The starting design is a 126-residue nanobody that sits against helices and loops of its target, a metallo-beta-lactamase domain-containing protein from Actinomycetes.

Target sequence: MTSTLIHGERDAALVDPPFTHDQIAEVGDWIEASGKRLRYVYVTHGHGDHWFGTGELLKRFPGATVYATEGTITVMREQATTGRAQLWDKQWPGLIPDSPVLAEPVPADGFELEGDVLRAVETGHTDTDHTTVLHVPSTGLVIAGDVAYNGVHQYFLEGADGGLDALDQVEALDPTAVVAGHKNTALPDSPAVLDQTRRYLRDVAELLDTCSNARDFFDEMLRRHPDRLNPGPVWYGAVALLGE

Starting binder sequence: QVQLVESGGGLVQPGGSLRLSCAASGFTFSESAMNWVRQPPGKGLEWVSGIMGVIIYKTYADSVEGRFTIIRDNDKKMVYLQMTSLKTEDTAVYYCAKDLDPMGGFSRDYSDLESEGQGTQVTVSS

Co-folded model of the target and the binder:
């Protein structure tokens, strides 16, 4: 997953902190090396890999405020309770901080970093409810969270429609740069990733109609997208939608 | 308490073979994607190979495809890297790693790998 540091001359905002002790320590070191004061943490959606490190961050940077939309906060609560028991602590025992900090509701008109507005934009249901992006109108930057995938295979556990709708909303912002929630670090943060994500989801939709089993779906998606990394999400999506 | 312990490295001549082993514990091994990454002398980590847990699927870096084979044994909780036709460029510390993706996948970005063991040295030298 991708964490993004937005900064001006003195102050910074971090978007989507990671979730393990080691990852958040590395992000904390990165923030300190920047020389900036961490003022805000923004969480794009409620999946634990985008916010479980908030408690450790606030110990290091106690002046920071954690923001998310009301809908995202609802999902964050589920992830911190039921989600920890059913997924996160089973898969990563002992690696996730004990006491993540929930967000405060983000102001409807956004929040300011050294005079520049950072605005939450609701993008609806994708692989979770209440997905958002963070928009910086002054620069044309969009931090898309899991609405966009750059050079990696995607989650589509509930099909392609929610993701396609979310992409329409991001494209309407006319961004000049897009930071995907998951990316191949060798690739630029180009707005072209929106069209690439859309084409990927159209292939998902086509193959759900034409494939009768998860293995054929998996094999064909990988054949069509041979340069994308991280094929695990394709298998889980195939199984969720077509059965094993 | 994810634990990964690598072994099987050593000194070999070019063209030689080695088999690396990784003993895993502390997590649901059969459902986890496992990877081999390596660190050549004075360089950063580079991804070598991955194997899925829930379906039979293996991938390799272009530089090792055809020469290396990744193998898993879910009953013994072991991952292996069978290396043949070794080259001096294969000299590195080799690490076994668990993927950080919630659903388990291969990540070529090793910053997304959950855990690495202490590694095992492979030296290919005449």
């Amino acid at each position: 997953m991708t964490s993004t540091l937005i900064h001006g001359e003195r102050d910074a905002a971090l978007v989507d902190p990671p979730f393990t002790h080691d990852q958040i320590a590395e992000v904390g070191d990165w923030i300190e090396a920047s020389g900036k004061r961490l003022r805000y943490v923004y969480v794009t959606h409620g999946h634990g890999d985008h916010w479980f490190g908030t408690g450790e961050l606030l110990k290091r940077f106690p002046g920071a405020t954690v923001y998310a939309t009301e809908g995202t906060i609802t999902v964050m609560r589920e992830q911190a309770t039921t989600g920890r028991a059913q997924l996160w602590d089973k898969q990563w025992p002992g690696l996730i901080p004990d006491s993540p900090v929930l967000a405060e509701p983000v102001p409807a008109d956004g929040f300011e970093l050294e005079g520049d507005v950072l605005r939450a934009v609701e993008t609806g249901h994708t692989d979770t409810d209440h997905t958002t992006v963070l928009h910086v109108p002054s620069t044309g930057l969009v931090i898309a969270g899991d609405v966009a995938y750059n050079g990696v295979h995607q989650y589509f556990l509930e099909g392609a429609d929610g993701g396609l709708d979310a992409l329409d909303q991001v494209e309407a912002l006319d961004p000049t740069a897009v930071v995907a929630g998951h990316k191949n670090t060798a690739l630029p943060d180009s707005p072209a990733v929106l069209d690439q994500t859309r084409r990927y989801l159209r292939d998902v939709a086509e193959l759900l109609d034409t494939c009768s089993n998860a293995r054929d779906f998996f094999d064909e998606m990988l054949r069509r997208h041979p340069d994308r990394l991280n094929p695990g999400p394709v298998w889980y999506g195939a199984v969720a939608l077509l059965g094993e | 308490q994810v634990q990964l312990v690598e072994s099987g490295g050593g000194l070999v001549q070019p063209g030689g073979s080695l088999r690396l082993s990784c003993a895993a514990s502390g997590f649901t091994f059969s459902e986890s994607a496992m990877n081999w990454v390596r660190q050549p002398p004075g360089k950063g980590l580079e991804w070598v190979s991955g194997i899925m847990g829930v379906i039979i699927y293996k991938t390799y870096a272009d530089s090792v495809e055809g020469r290396f084979t990744i193998i898993r044994d879910n009953d013994k909780k072991m991952v292996y890297l069978q290396m043949t036709s070794l080259k001096t460029e294969d000299t590195a510390v080799y690490y076994c790693a668990k993927d950080l993706d919630p659903m388990g996948g291969f990540s070529r970005d090793y910053s997304d790998l959950e855990s690495e063991g202490q590694g095992t040295q492979v030296t290919v030298s005449s």

Numbering runs sequentially along each chain, without an antibody scheme. Binder residues M52, V54, I55 and Y57 cover a largely hydrophobic target patch that includes F218, L222, P231 and W235. The binder's long CDR3 loop lays P102 against target W88 and W92, and M103 against target Y155, L157 and Y236. All structures and binding effects here are computed, not measured, and may be mistaken. Each trial changes the best design so far, called the template.

## Trial 1

Problem: Is the M52T, F106H variant predicted to bind less well than the starting template?

Solution: Yes, much weaker binding is predicted. Binder M52 rests on target F218 and G232, and binder F106 on target P231. The variant cannot be placed reliably. Both replacements are more polar and may suit this nonpolar surface poorly.

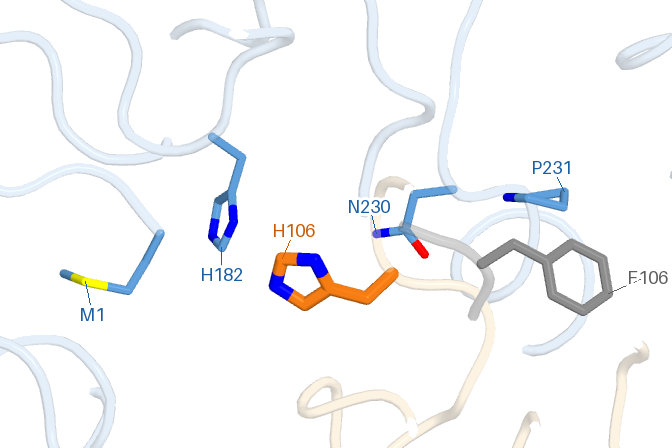
F106H overlaid on the template's pose, with the old side chain gray, the new one orange, and target residues including N230 and P231 blue. Each close-up shows one of several predicted models, with close polar atoms joined by dashes; the discussion ignores those that don't recur across predictions.

## Trial 2

Problem: Do I55A and G104Y compromise binding?

Solution: Yes, predicted binding is compromised. Binder I55 lies against target R215 and W235, while binder G104 grazes target G232 and Y236. No dependable pose emerges. Alanine may give up useful packing, or tyrosine may crowd the loop.

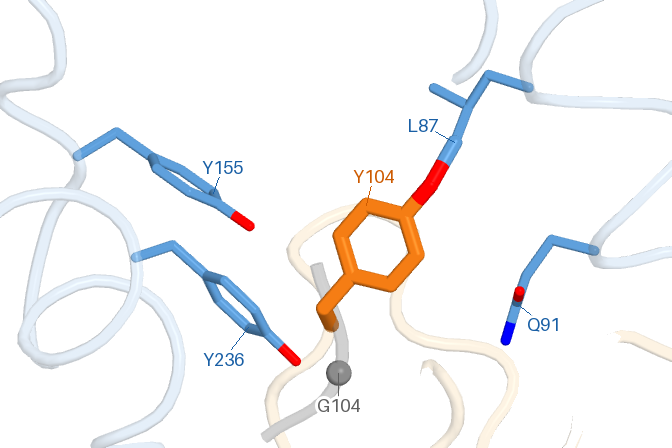
G104Y near target L87, Q91, Y155 and Y236.

## Trial 3

Problem: Would D101S and F106L strengthen the binder's predicted grip?

Solution: Yes, they strengthen the modelled grip, and both enter the template. Binder L106 keeps phenylalanine's contact with target P231 and the backbone hydrogen bonding to target N230, so a ring seems unnecessary. Binder S101 loses aspartate's hydrogen bonds to target Y155 and N230. Nearby, binder L100 gains contacts with target T20 and W92, and a backbone bond to target Y155 passes from binder M103 to P102. The loop may settle better, though neither change can be credited alone.

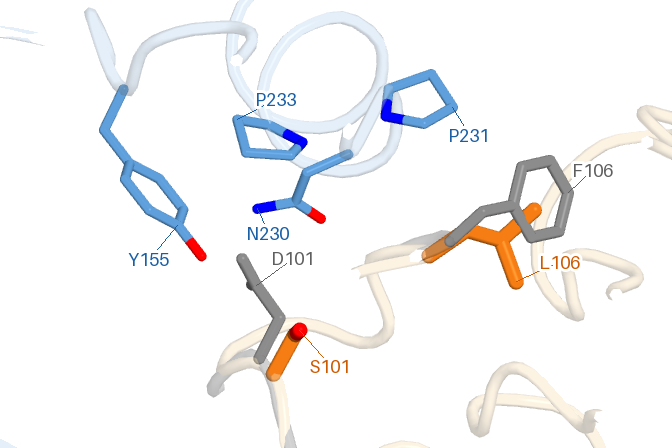
F106L and D101S beside target Y155, N230 and P231.

## Trial 4

Problem: Does computed binding get worse or better with G26E and G105D?

Solution: Much worse, the prediction says. Binder G26 only brushes target P93, as binder G105 does target N230 and G232. The variant's placement is uncertain, but light contact need not mean spare room: glycine fits tight spaces and backbone turns that other residues cannot.

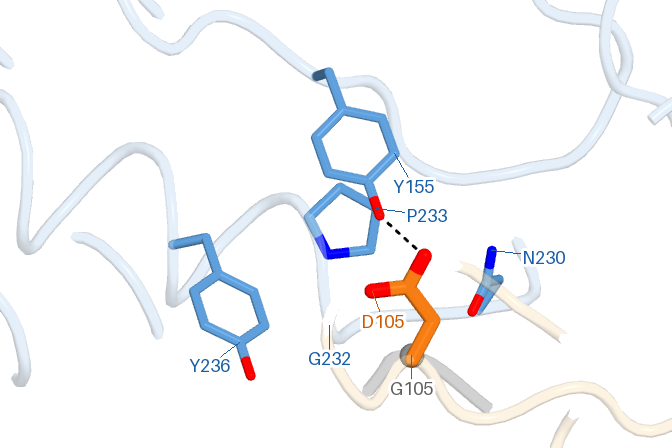
G105D among target Y155, N230, G232 and Y236.

## Trial 5

Problem: Could G26L, E31L, S101N and S111D give the binder a tighter modelled hold?

Solution: No, a far looser hold is expected. In the template, binder E31 hydrogen-bonds to target Q91 and the backbone of binder S111 to target Q23, while binder G26 and S101 make little contact. Leucine cannot reproduce glutamate's side-chain bond, which is one possible cause, but there is no trustworthy pose to check.

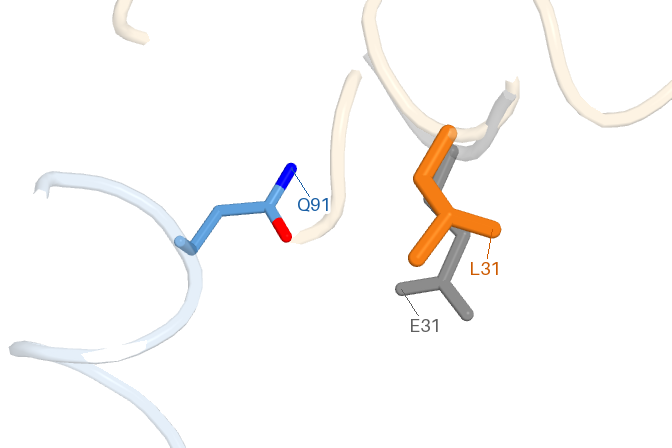
E31L next to target Q91.

## Trial 6

Problem: How would you rate G105L as a change to binding?

Solution: Very harmful, by prediction. Replacing binder G105, at the edge of target N230 and G232, is enough to leave the complex without a convincing arrangement. Both charged and hydrophobic replacements have now appeared in much poorer variants, suggesting that the loop needs glycine's size or flexibility.

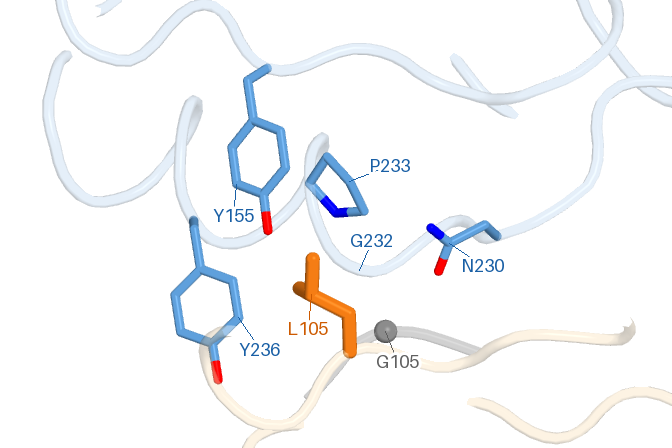
G105L near target N230, G232, P233 and Y236.

## Trial 7

Problem: Is the I55L variant expected to bind less well than the template?

Solution: Yes, weaker binding is predicted. Binder I55 nestles against target R215, F218 and W235, whereas the leucine variant finds no clear seat. The two side chains match in size and are similarly hydrophobic, so the position of the branch probably matters.

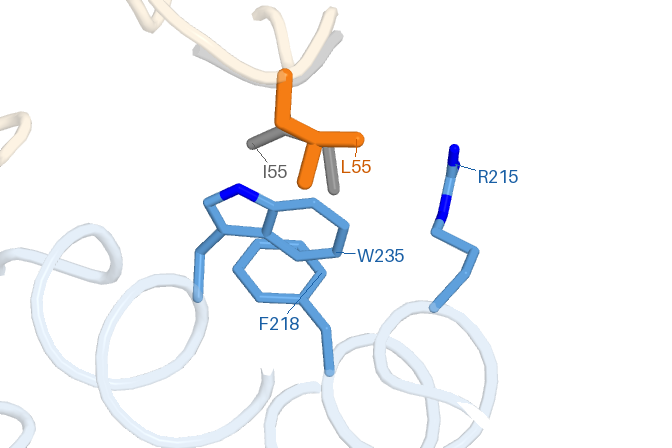
I55L beside target R215, F218 and W235.

## Trial 8

Problem: Do G26K, L100I, L106Q and S111Q compromise binding?

Solution: Yes, computed binding suffers badly. Binder L100 touches target T20 and bonds through its backbone to target W92, and binder L106 covers target P231. The new contacts cannot be read with confidence. Polar glutamine may be a poor partner for proline, although reshaping binder L100, or disturbing binder G26 and S111 near target P93 and Q23, could also contribute.

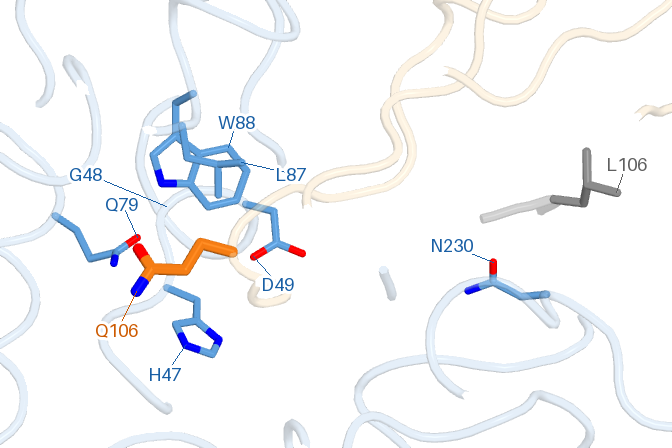
L106Q overlaid on the template's pose, with target D49, W88 and N230 among the residues shown.

## Trial 9

Problem: Would E114Y strengthen the binder's modelled grip on the target?

Solution: Yes, it strengthens predicted binding and joins the template. Binder E114 lies on target L95 but holds its negative charge close to target D22. Tyrosine keeps the L95 contact without that charge, so relief of repulsion is a likely explanation. Elsewhere, binder D112 gains a hydrogen bond to the backbone of target M1, binder D99 replaces L100 in bonding to target W92, and binder M103 loses its backbone bond to target Y236.

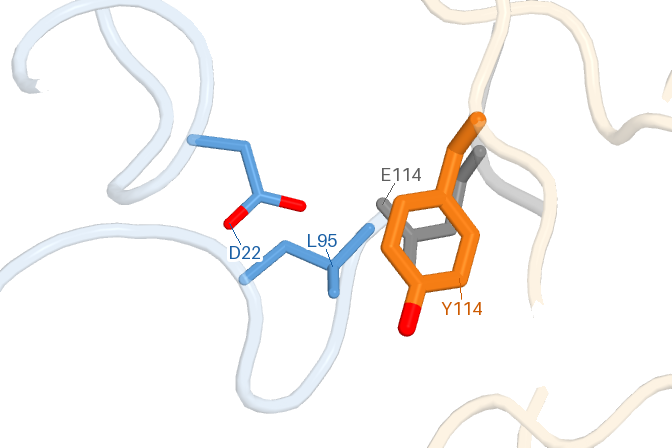
E114Y beside target D22 and L95.

## Trial 10

Problem: Can you tell whether predicted binding gets worse or better with V54M, I55Y, Y57F and D99L?

Solution: It is expected to get far worse. Binder V54, I55 and Y57 fit against the target surface spanning F218, L222, W235 and Y236, and the backbone of binder D99 bonds to target W92. Larger side chains at binder positions 54 and 55 may overfill the patch, but without a settled pose the other changes remain suspects too.

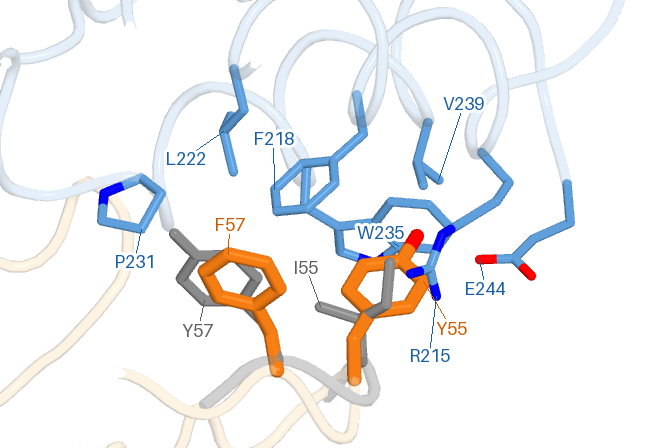
Y57F and I55Y overlaid on the template's pose, near target F218, L222, P231 and W235.

## Trial 11

Problem: Could Y57W and D99F tighten the predicted hold on the target?

Solution: No, the modelled hold is much looser. Binder Y57 fits against target F218, L222 and P231, where tryptophan may be too bulky. As in the previous trial, binder D99 becomes hydrophobic, perhaps unsettling the backbone that meets target W92. The variant's position is too uncertain to separate these ideas.

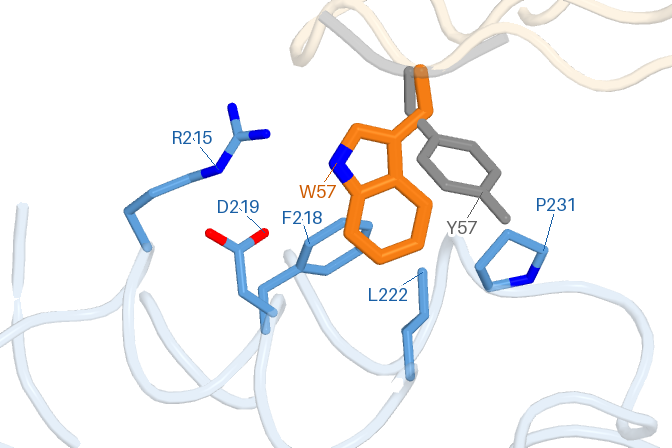
Y57W overlaid on the template's pose, near target F218, L222 and P231.

## Trial 12

Problem: How do M52L, L106V, S111T and D112Y rate as changes to binding?

Solution: Very harmful, as computed. Binder V106 keeps its backbone bonding to target N230 but no longer reaches target P231. Binder L52 also leaves P231, touching target F218 and G232. Binder T111 loses the bond to target Q23, as binder D99 does to target W92. Binder Y112 keeps the bond to target M1 and adds packing there, apparently too little to compensate.

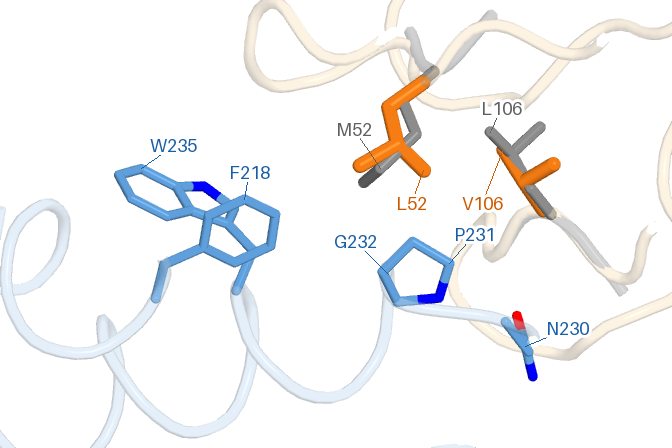
L106V and M52L near target F218, N230, P231 and G232.

## Trial 13

Problem: Would the S111G variant be predicted to bind less well than the template?

Solution: Yes, weaker binding is expected. Binder G111 retains the backbone hydrogen bond to target Q23, but neighbouring binder D112 loses its bond to target M1. Serine may help hold this stretch in a shape that flexible glycine supports less well.

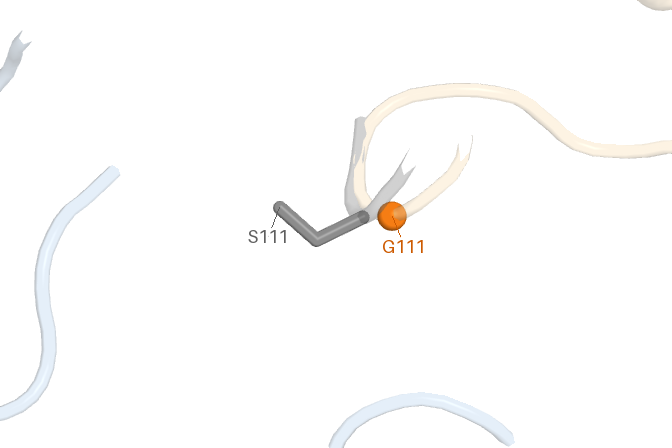
S111G, with no target residue close enough to be drawn.

## Trial 14

Problem: Is binding compromised by T28D, L100W, M103L and D109Q?

Solution: Yes, predicted binding is severely compromised. Binder L100 sits among target F19, T20, Q23 and W92, and binder M103 against target Y155, L157 and Y236, while binder T28 and D109 are peripheral. Tryptophan may not fit, and leucine lacks methionine's flexible reach, though no reliable structure confirms either explanation.

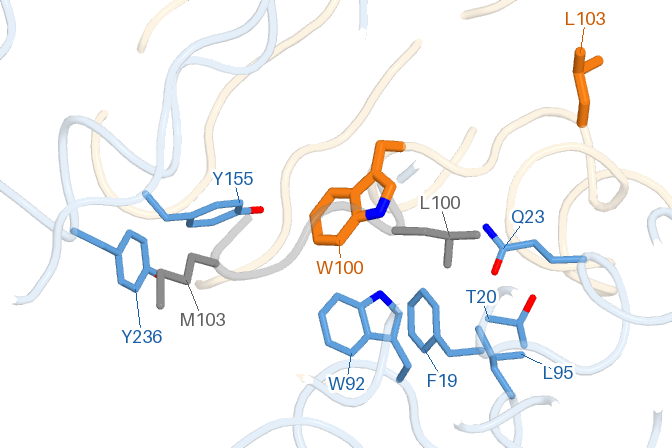
L100W and M103L overlaid on the template's pose, near target F19, W92, Y155 and Y236.

## Trial 15

Problem: Would F27Q, P102F, R108D and S111R be expected to strengthen the grip?

Solution: No, they greatly weaken the computed grip. Binder Q27 gives up packing on target P93, and binder R111 loses the bond to target Q23. Binder F102 stays on target W88 but trades target D49 and W92 for L87 and Y155, while binder D108 still touches target L229. Binder V2, E31 and D99 also lose contacts with target L95, Q91 and W92, respectively, suggesting that this whole side loosens.

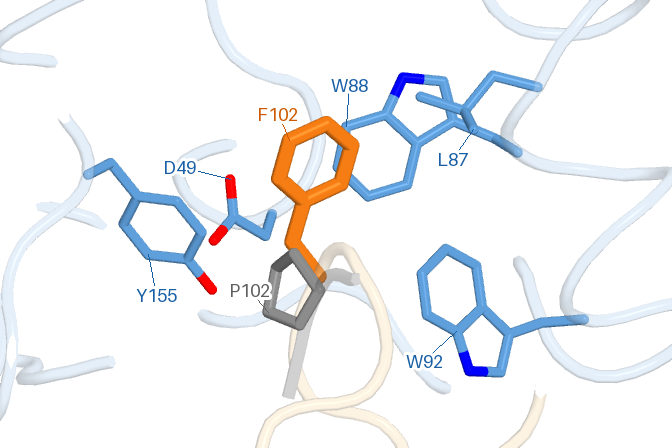
P102F among target D49, L87, W88, W92 and Y155.

## Trial 16

Problem: Does modelled binding get worse or better with T28I, I56G, S101D and Y110P?

Solution: Better, by prediction, and all four are carried forward. Binder I28 packs against target K90, which threonine only skims. Binder D101 restores the hydrogen bonds to target Y155 and N230, hinting that serine may not be the helpful part of trial 3. Binder G56 and P110 make no lasting target contact. Binder M103 gains target P233, while binder V54 leaves target W235 and Y236. The improvement belongs to the combination.

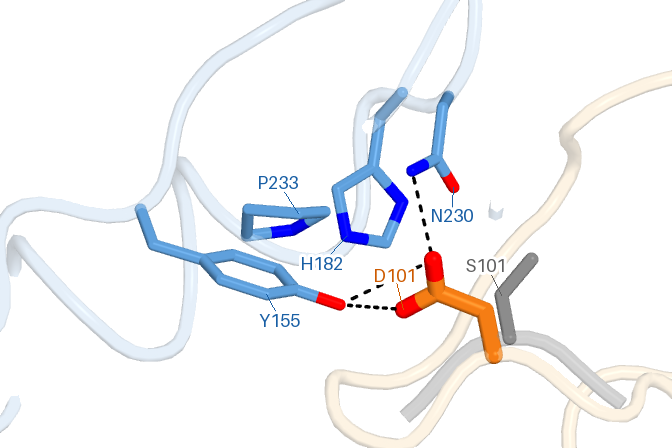
S101D beside target Y155, H182, N230 and P233.

## What the predictions favor

The trial 16 variant ranks highest, with far better predicted binding than the start. It differs from the start by T28I, I56G, F106L, Y110P and E114Y.

Final binder sequence: QVQLVESGGGLVQPGGSLRLSCAASGFIFSESAMNWVRQPPGKGLEWVSGIMGVIGYKTYADSVEGRFTIIRDNDKKMVYLQMTSLKTEDTAVYYCAKDLDPMGGLSRDPSDLYSEGQGTQVTVSS

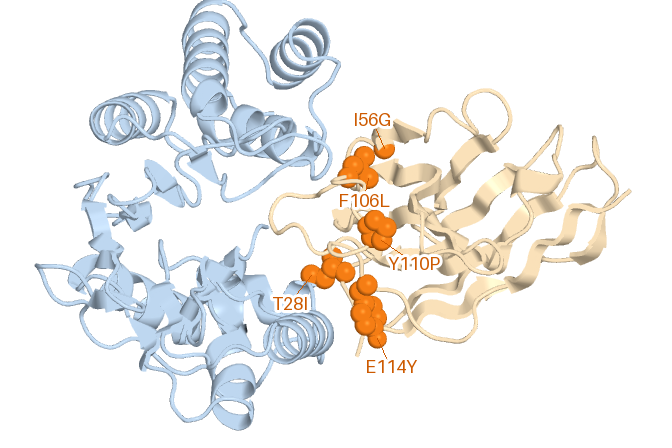
The whole final complex, with the target pale blue, the binder pale orange, and side chains that differ from the start as orange spheres.

The predictions favor closely fitted, largely hydrophobic side chains: binder M52, I55, Y57 and L106 over the target patch around F218 and P231, and binder L100, P102 and M103 against target F19, W88 and Y155, respectively. At the rim, they favor binder F27 on target P93, binder I28 on target K90, and uncharged binder Y114 in place of an acid near target D22.

Hydrogen bonds complete the favored interface. Binder D101 accepts them from target Y155 and N230, binder E31 and K98 engage target Q91, and the binder backbone at D99, G105, L106 and S111 meets target W92, G232, N230 and Q23, respectively.

Single changes give the firmest guidance, favoring isoleucine at binder position 55, glycine at 105, serine at 111 and tyrosine at 114. More tentatively, the grouped predictions argue against replacing binder G26 or G104, making D99 hydrophobic, putting polar side chains at 52 or 106, or adding bulky rings where the binder already fits closely.